# Side-chain replacements in a minibinder for a coiled-coil protein

A tryptophan offers its broad aromatic ring on the helical surface of the target, a coiled coil domain-containing protein from Chromatiaceae. Around it lie a tyrosine and a mix of acidic and basic side chains. The binder is a helical miniprotein of 83 residues.

Target sequence: MSKSRDEYIAAMKKQLDEWSEHIADLEKKGHKIKEDARVEYEEHLAALHTRRAEGEKKLAEMRAATESTWEQVKLETDNVWEAFKDSYQAFTAHFK

Starting binder sequence: SVEETVAALIRRIEALQEQLRETFRRLRGRPNPRYEQVARRAERRVRRLERELRRAERMEGGDQRFALRNIASNLEYIRFTLR

This is the structural model for those sequences.
């Protein structure tokens, strides 16, 4: 793999680790969520877990990508990053 | 200090915006539509992070520090999407 690919993979890996920290922080704070907001809280939290799982899958695909598939897998991985950002923003706006 | 962190993030945002201006200048001379999409996406994301930084400036305590760290790591990721 080229240096540029290695750097992107490392950057995405660092993002995935940070996402895990964000989710853990939100889970720790979740014991304060009132019963009438519990279902919505769990839905938002599930979305974050889903995005993280998608990210781990894409990271594995990036590590296995051929030269011909790299740009497509990179684009798909970046879309997962965007989806996580959107889900996290929705969560924090809702349960600030 | 929070002030030092915010100042550093502002400088990083400005540096990335300058890099993007240079990138768009080069694309005018030697078009690359796929890379232009990447650059346009990065530009929108940097503007979003700039707004997030302004909001984080008005926050306090642990939430502020957490937001600033998140902005920093997101800027680093965006920088590597351009390589």
């Amino acid at each position: 793999m080229s240096k540029s690919r290695d750097e992107y993979i490392a950057a995405m890996k660092k993002q995935l680790d940070e996402w895990s920290e964000h989710i853990a922080d939100l889970e720790k704070k979740g014991h304060k969520i009132k019963e009438d907001a519990r279902v919505e809280y769990e839905e938002h939290l599930a979305a974050l877990h889903t995005r993280r799982a998608e990210g781990e899958k894409k990271l594995a695909e990036m590590r296995a990508a051929t030269e011909s598939t790299w740009e497509q897998v990179k684009l798909e991985t970046d879309n997962v990053w965007e989806a996580f950002k959107d889900s996290y923003q929705a969560f924090t706006a809702h349960f600030k | 200090s929070v002030e030092e962190t915010v100042a550093a993030l502002i400088r990083r945002i400005e540096a990335l915006q300058e890099q993007l201006r240079e990138t768009f200048r080069r694309l005018r001379g030697r078009p690359n539509p796929r890379y232009e999409q990447v650059a346009r996406r990065a530009e929108r994301r940097v503007r979003r992070l700039e707004r997030e930084l302004r909001r984080a400036e008005r926050m306090e305590g642990g939430d502020q520090r957490f937001a600033l760290r998140n902005i920093a790591s997101n800027l680093e990721y965006i920088r590597f999407t351009l390589r």

All structures and binding effects here come from computation, not from measurement. Each variant is made from, and compared with, the best design so far, called the baseline.

## Tyr77Phe

Q: Should Tyr77Phe be avoided?

A: Yes, predicted binding drops sharply. Binder Tyr77, on helix 3, lies against target Tyr8, Ala11, Met12, Gln15 and Trp81 and hydrogen-bonds to Tyr8 and Asp78. Phenylalanine keeps the ring but lacks the hydroxyl, and the variant has no reliable modelled placement. The hydroxyl's bonds probably anchor the ring.

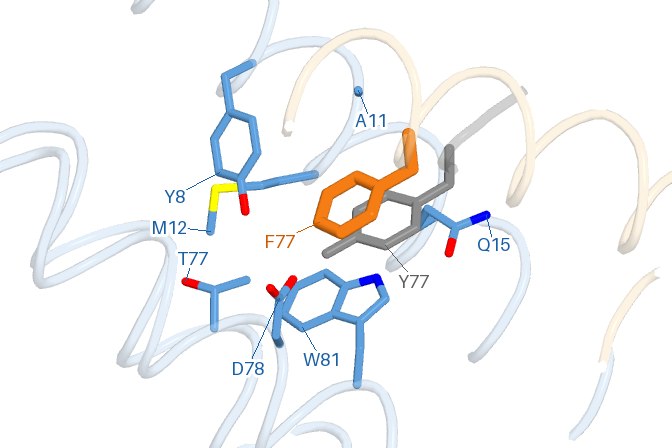
Tyr77Phe, with the old side chain gray, the new one orange, and target residues including Tyr8, Asp78 and Trp81 blue. Here and below, any dashes link polar atoms that lie close in one sampled model; the text counts only contacts that most of the models share.

## Tyr77Met

Q: Does the Tyr77Met variant bind the target more tightly than the baseline does?

A: No, it is predicted to bind far less tightly. Methionine is hydrophobic and flexible, with neither tyrosine's flat ring nor its hydroxyl. No dependable complex emerges, suggesting that a greasy side chain alone is insufficient here.

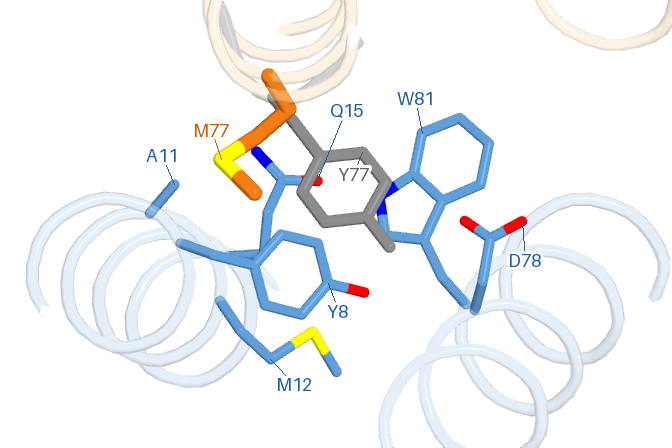
Tyr77Met, laid onto the baseline's pose, near target Tyr8, Met12, Asp78 and Trp81.

## Phe80His

Q: What does Phe80His do to binding?

A: It greatly enhances predicted binding and becomes the baseline. On binder helix 3, Phe80 rests against target Glu7 and Ala11. Histidine keeps those contacts and also meets target Tyr8. Its smaller, more polar ring may fit more easily beside the charged glutamate.

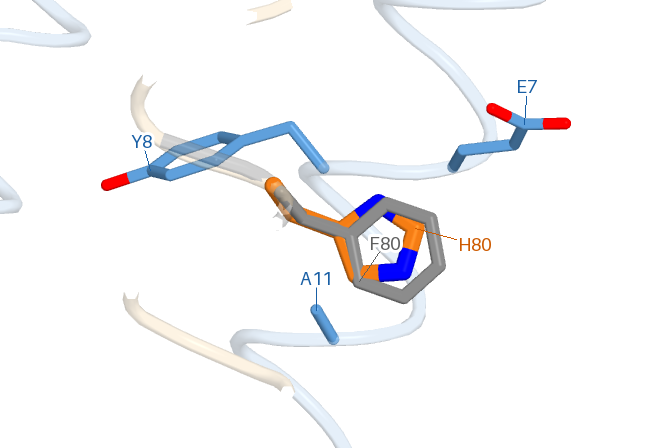
Phe80His beside target Glu7, Tyr8 and Ala11.

## Val38Phe with His80

Q: Would swapping the baseline for the Val38Phe variant improve the binder?

A: No, it is a large predicted setback. Binder Val38, on helix 2, makes no lasting target contact. With the bulkier phenylalanine the binder's placement becomes uncertain, so contacts cannot explain the loss.

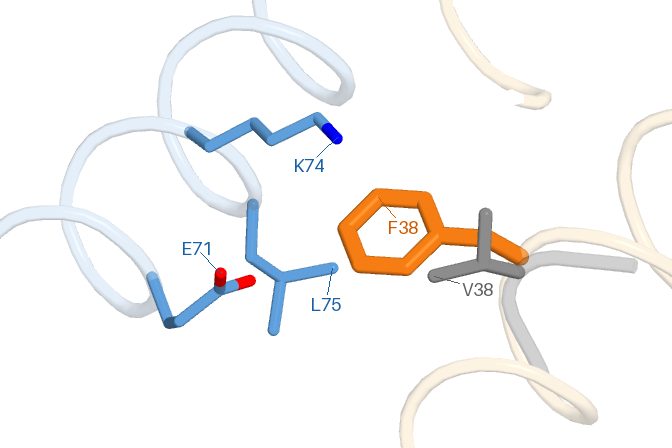
Val38Phe near target Glu71, Lys74 and Leu75.

## Arg41Met

Q: Does the Arg41Met variant enhance binding to the target?

A: No, it strongly reduces computed binding. Arg41, on binder helix 2, forms a salt bridge with target Asp78 and a hydrogen bond with Asn79. Methionine is long but uncharged, and the variant finds no convincing docked position. This acidic patch likely needs arginine's charged, hydrogen-donating tip.

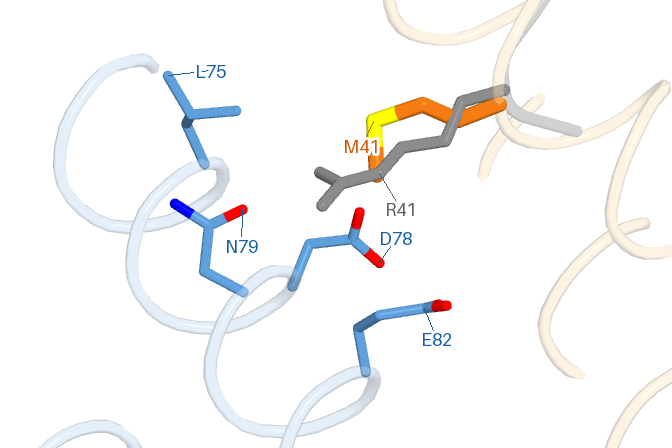
Arg41Met, laid onto the baseline's pose, near target Leu75, Asp78, Asn79 and Glu82.

## His80Ala

Q: Should His80Ala be avoided?

A: No, it boosts predicted binding and is carried forward. Binder His80 touches target Glu7, Tyr8 and Ala11, whereas alanine touches only Tyr8. The progression from phenylalanine to histidine to alanine suggests that space is tight, and that a smaller side chain lets helix 3 settle better.

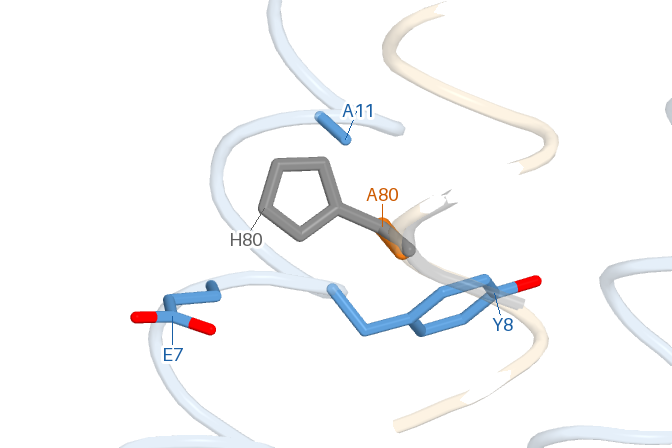
His80Ala beside target Glu7, Tyr8 and Ala11.

## Ala72Gly with Val38

Q: Does the Ala72Gly variant bind more tightly than the baseline does?

A: No, it is predicted to bind about as tightly, and the baseline stays. Neither residue at this position on binder helix 3 holds a contact with the target. Glycine generally destabilizes helices, but no clear cost appears here.

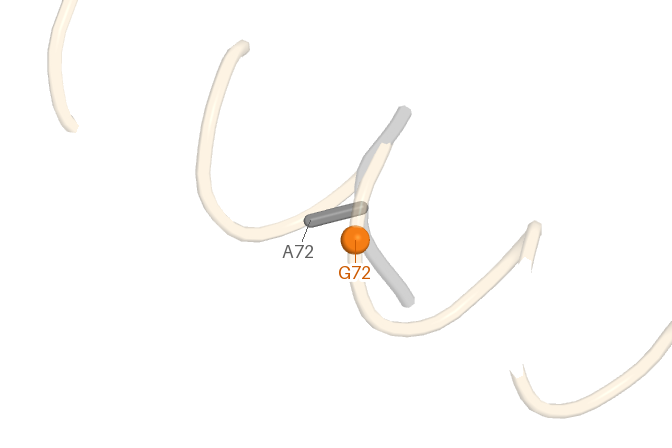
Ala72Gly, with no target residue close enough to draw.

## Thr81Trp

Q: What does Thr81Trp do to binding?

A: It severely impairs predicted binding. Binder Thr81, near the end of helix 3, nestles against target Tyr8 and shares a backbone hydrogen bond with target Lys74. The variant cannot be placed with confidence, plausibly because an indole is too large for the space threonine occupies.

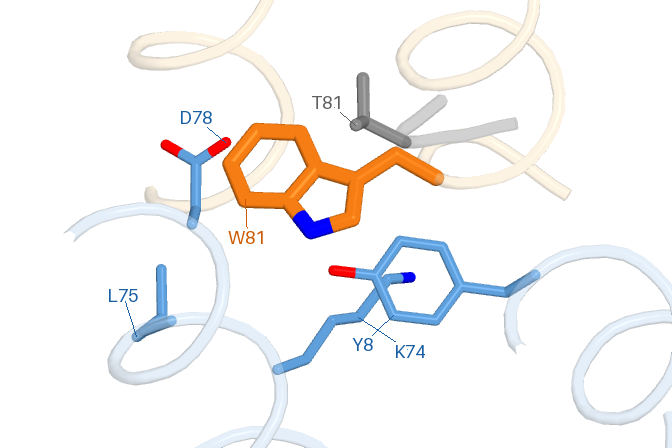
Thr81Trp among target Tyr8, Lys74, Leu75 and Asp78.

## Val38Phe with Ala80

Q: Would swapping the present baseline for its Val38Phe variant improve the binder?

A: Yes, it is a predicted improvement and the new baseline. Where valine has no steady partner, binder Phe38 reaches target Lys74, Leu75 and Asp78, probably covering their nonpolar parts. Binder Asn74 meanwhile loses a hydrogen bond to target Gln15.

The same replacement fares badly alongside His80, and the two backgrounds differ only at binder position 80. Perhaps alanine there allows a seating that leaves room for the new ring.

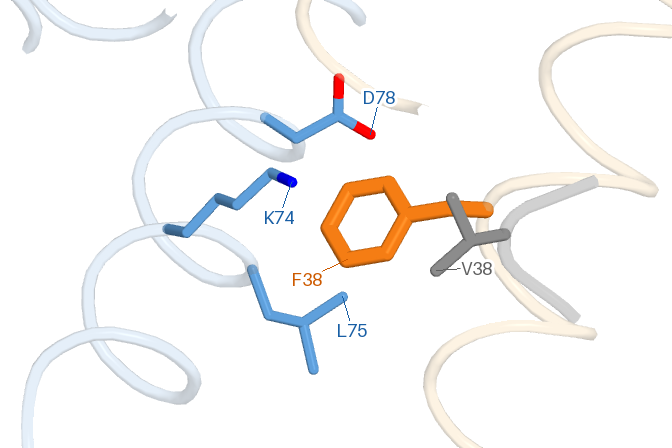
Val38Phe beside target Lys74, Leu75 and Asp78.

## Ala72Gly with Phe38

Q: Does Ala72Gly enhance binding in this background?

A: No, computed binding is essentially unaltered, so alanine stays. Binder position 72 still has no regular target partner. Binder Ser73 loses a hydrogen bond to target Gln15, at no evident cost.

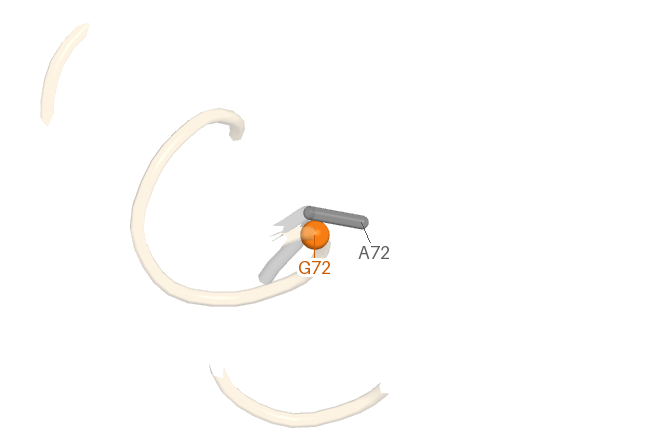
Ala72Gly, with no target residue within drawing range.

## Asn70Val

Q: Should Asn70Val be avoided?

A: Yes, predicted binding falls steeply. In this baseline, Asn70 on binder helix 3 only grazes target His22 and Lys85, yet the valine variant has no trustworthy pose. Such light contacts do not explain the loss. A nonpolar, beta-branched residue may suit neither the helix nor its polar surroundings.

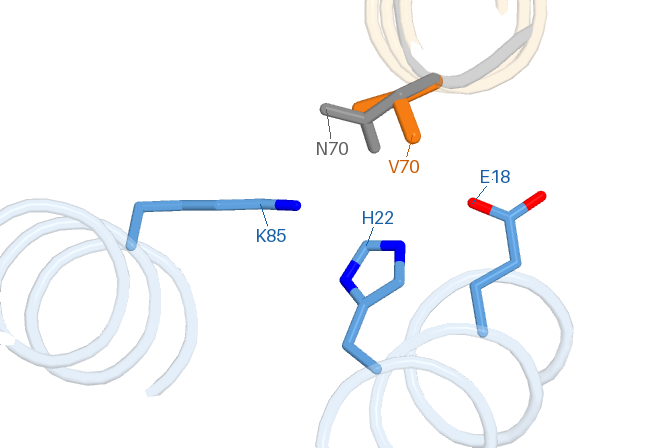
Asn70Val, laid onto the baseline's pose, near target Glu18, His22 and Lys85.

## Arg83Lys

Q: Does the Arg83Lys variant bind more tightly than the baseline does?

A: No, its expected binding is about equal, and arginine is retained. At the binder's tail, Arg83 touches target Ser4 and forms a salt bridge with Glu7. Lysine, also long and positive, reproduces those interactions.

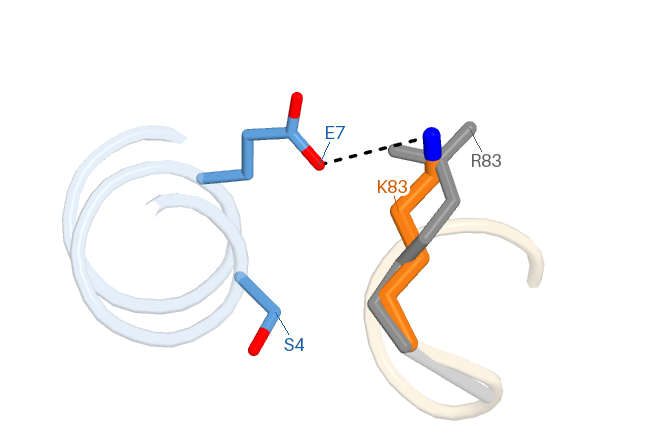
Arg83Lys beside target Ser4 and Glu7.

## Tyr77Trp

Q: What does Tyr77Trp do to binding?

A: It greatly impairs modelled binding. Like tyrosine, the indole lies against target Tyr8, Ala11, Gln15 and Trp81. It also presses on target Asp78, but the hydrogen bonds to Tyr8 and Asp78 vanish.

Binder Arg48, Glu52 and Asp63 gain salt bridges to target Asp86, Lys85 and Lys29, respectively, while binder Asn74 loses its hydrogen bond to Lys85. The new bridges apparently cannot make up for the hydroxyl, which phenylalanine and methionine also lack.

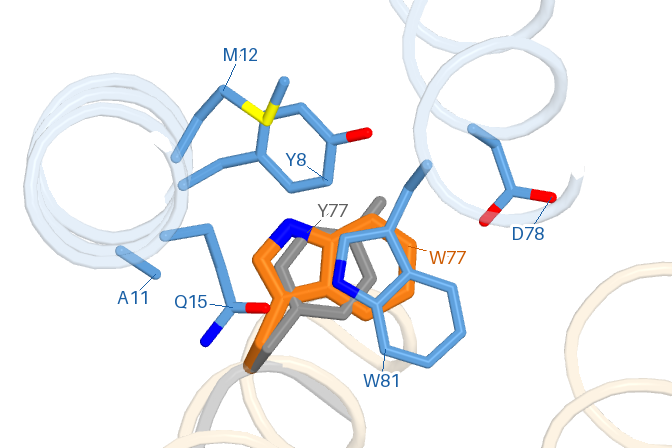
Tyr77Trp among target Tyr8, Ala11, Gln15, Asp78 and Trp81.

## Ser73Asp

Q: Would swapping the baseline for the Ser73Asp variant improve the binder?

A: No, the prediction is a major setback. Ser73, on binder helix 3, hydrogen-bonds to target Gln15 and Glu18. Aspartate keeps the backbone bond to Gln15 and gains a salt bridge with target Lys14, but loses the other hydrogen bonds and puts negative charge against Glu18. Trading a donor for a repelling charge is the likely problem.

Elsewhere, binder Arg48 lets go of target Glu82, and binder Asn74 shifts from target Trp81 and Lys85 to Gln15. Binder Arg69 and Arg79 pick up bridges to target Glu21 and Glu7.

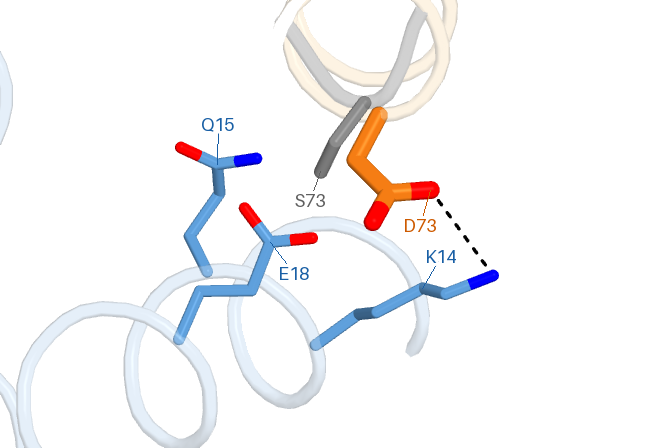
Ser73Asp beside target Lys14, Gln15 and Glu18.

## Arg48Lys

Q: Does the Arg48Lys variant enhance binding to the target?

A: No, predicted binding hardly changes, and the baseline stands. Arg48, on binder helix 2, pairs with target Glu82, whereas lysine hydrogen-bonds to target Gln89. Binder Asn74 gains a hydrogen bond to target Gln15, and binder Glu76 loses its bridge to target Lys14. These exchanges may roughly cancel.

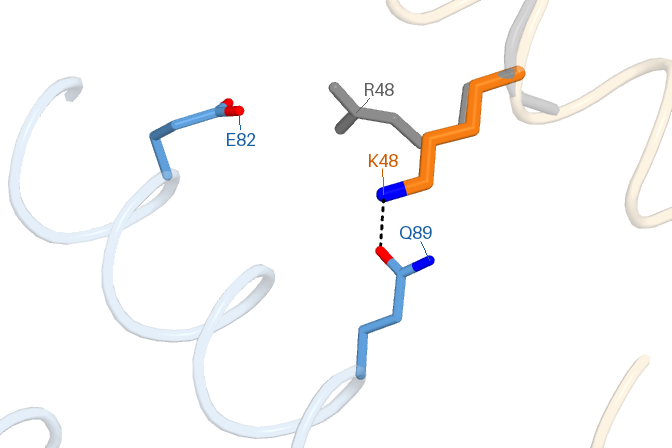
Arg48Lys near target Glu82 and Gln89.

## Asn70Asp

Q: Should Asn70Asp be avoided?

A: Not necessarily; it is predicted to be neutral, though it is not adopted. In place of asparagine's faint contacts, aspartate brings a like charge near target Glu18, and binder Glu76 loses its bridge to target Lys14. Unlike valine, aspartate preserves asparagine's shape and polar character, which may matter more here than charge.

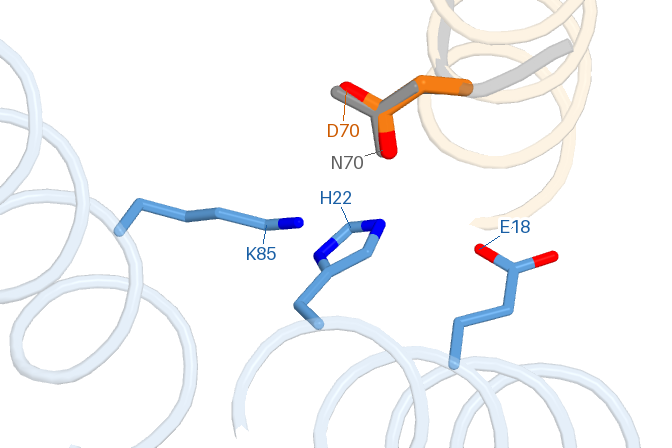
Asn70Asp near target Glu18, His22 and Lys85.

## Arg83Val

Q: Does the Arg83Val variant bind more tightly than the baseline does?

A: No, computed binding is much the same, so Arg83 stays. Valine touches target Ser4 and Glu7 but cannot form arginine's salt bridge. Binder Arg79 pairs with Glu7 instead, possibly compensating, while binder Glu76 loses target Lys14 and sits near the like-charged Glu7.

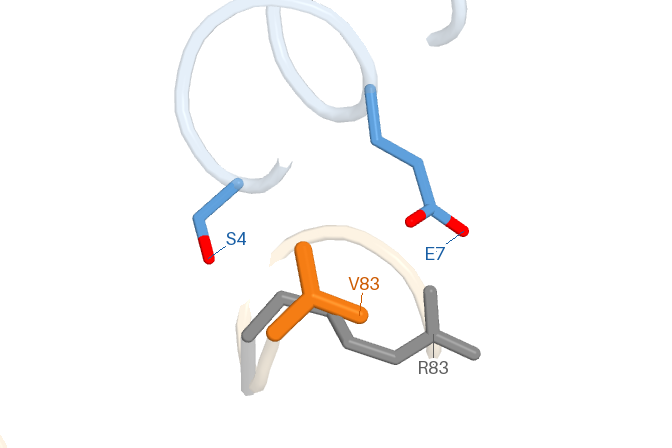
Arg83Val beside target Ser4 and Glu7.

## Val38Phe and Phe80Ala together

The best design overall carries Val38Phe and Phe80Ala, the latter by way of histidine. It has a confidently modelled interface and is predicted to bind far better than the start.

Final binder sequence: SVEETVAALIRRIEALQEQLRETFRRLRGRPNPRYEQFARRAERRVRRLERELRRAERMEGGDQRFALRNIASNLEYIRATLR

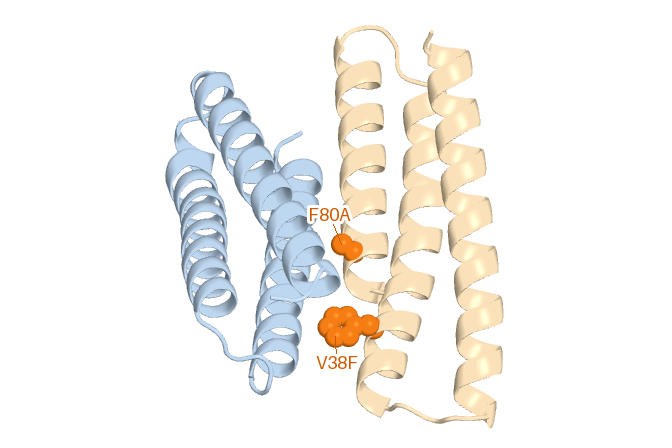
The final complex, with the target pale blue, the binder pale orange, and the changed side chains Phe38 and Ala80 as orange spheres.

On binder helix 3, the predictions favor tyrosine at 77, with its ring against target Tyr8 and Trp81 and its hydroxyl bonded to Tyr8 and Asp78. They favor small neighbors, alanine at 80 and threonine at 81, and a serine at 73 that can donate a hydrogen bond to target Glu18.

On binder helix 2, they favor arginine at 41 facing target Asp78 and, with Ala80 in place, phenylalanine at 38 against target Leu75. Binder Arg45 also bridges target Asp78 and Glu82, though no variant tests it. Binder positions 48, 72 and 83 tolerate the replacements tried.

The predictions argue against a binder that loses the hydroxyl at 77 or the positive charge at 41, or that carries bulky rings at 80 or 81, an acid at 73, or valine in place of a small polar residue at 70.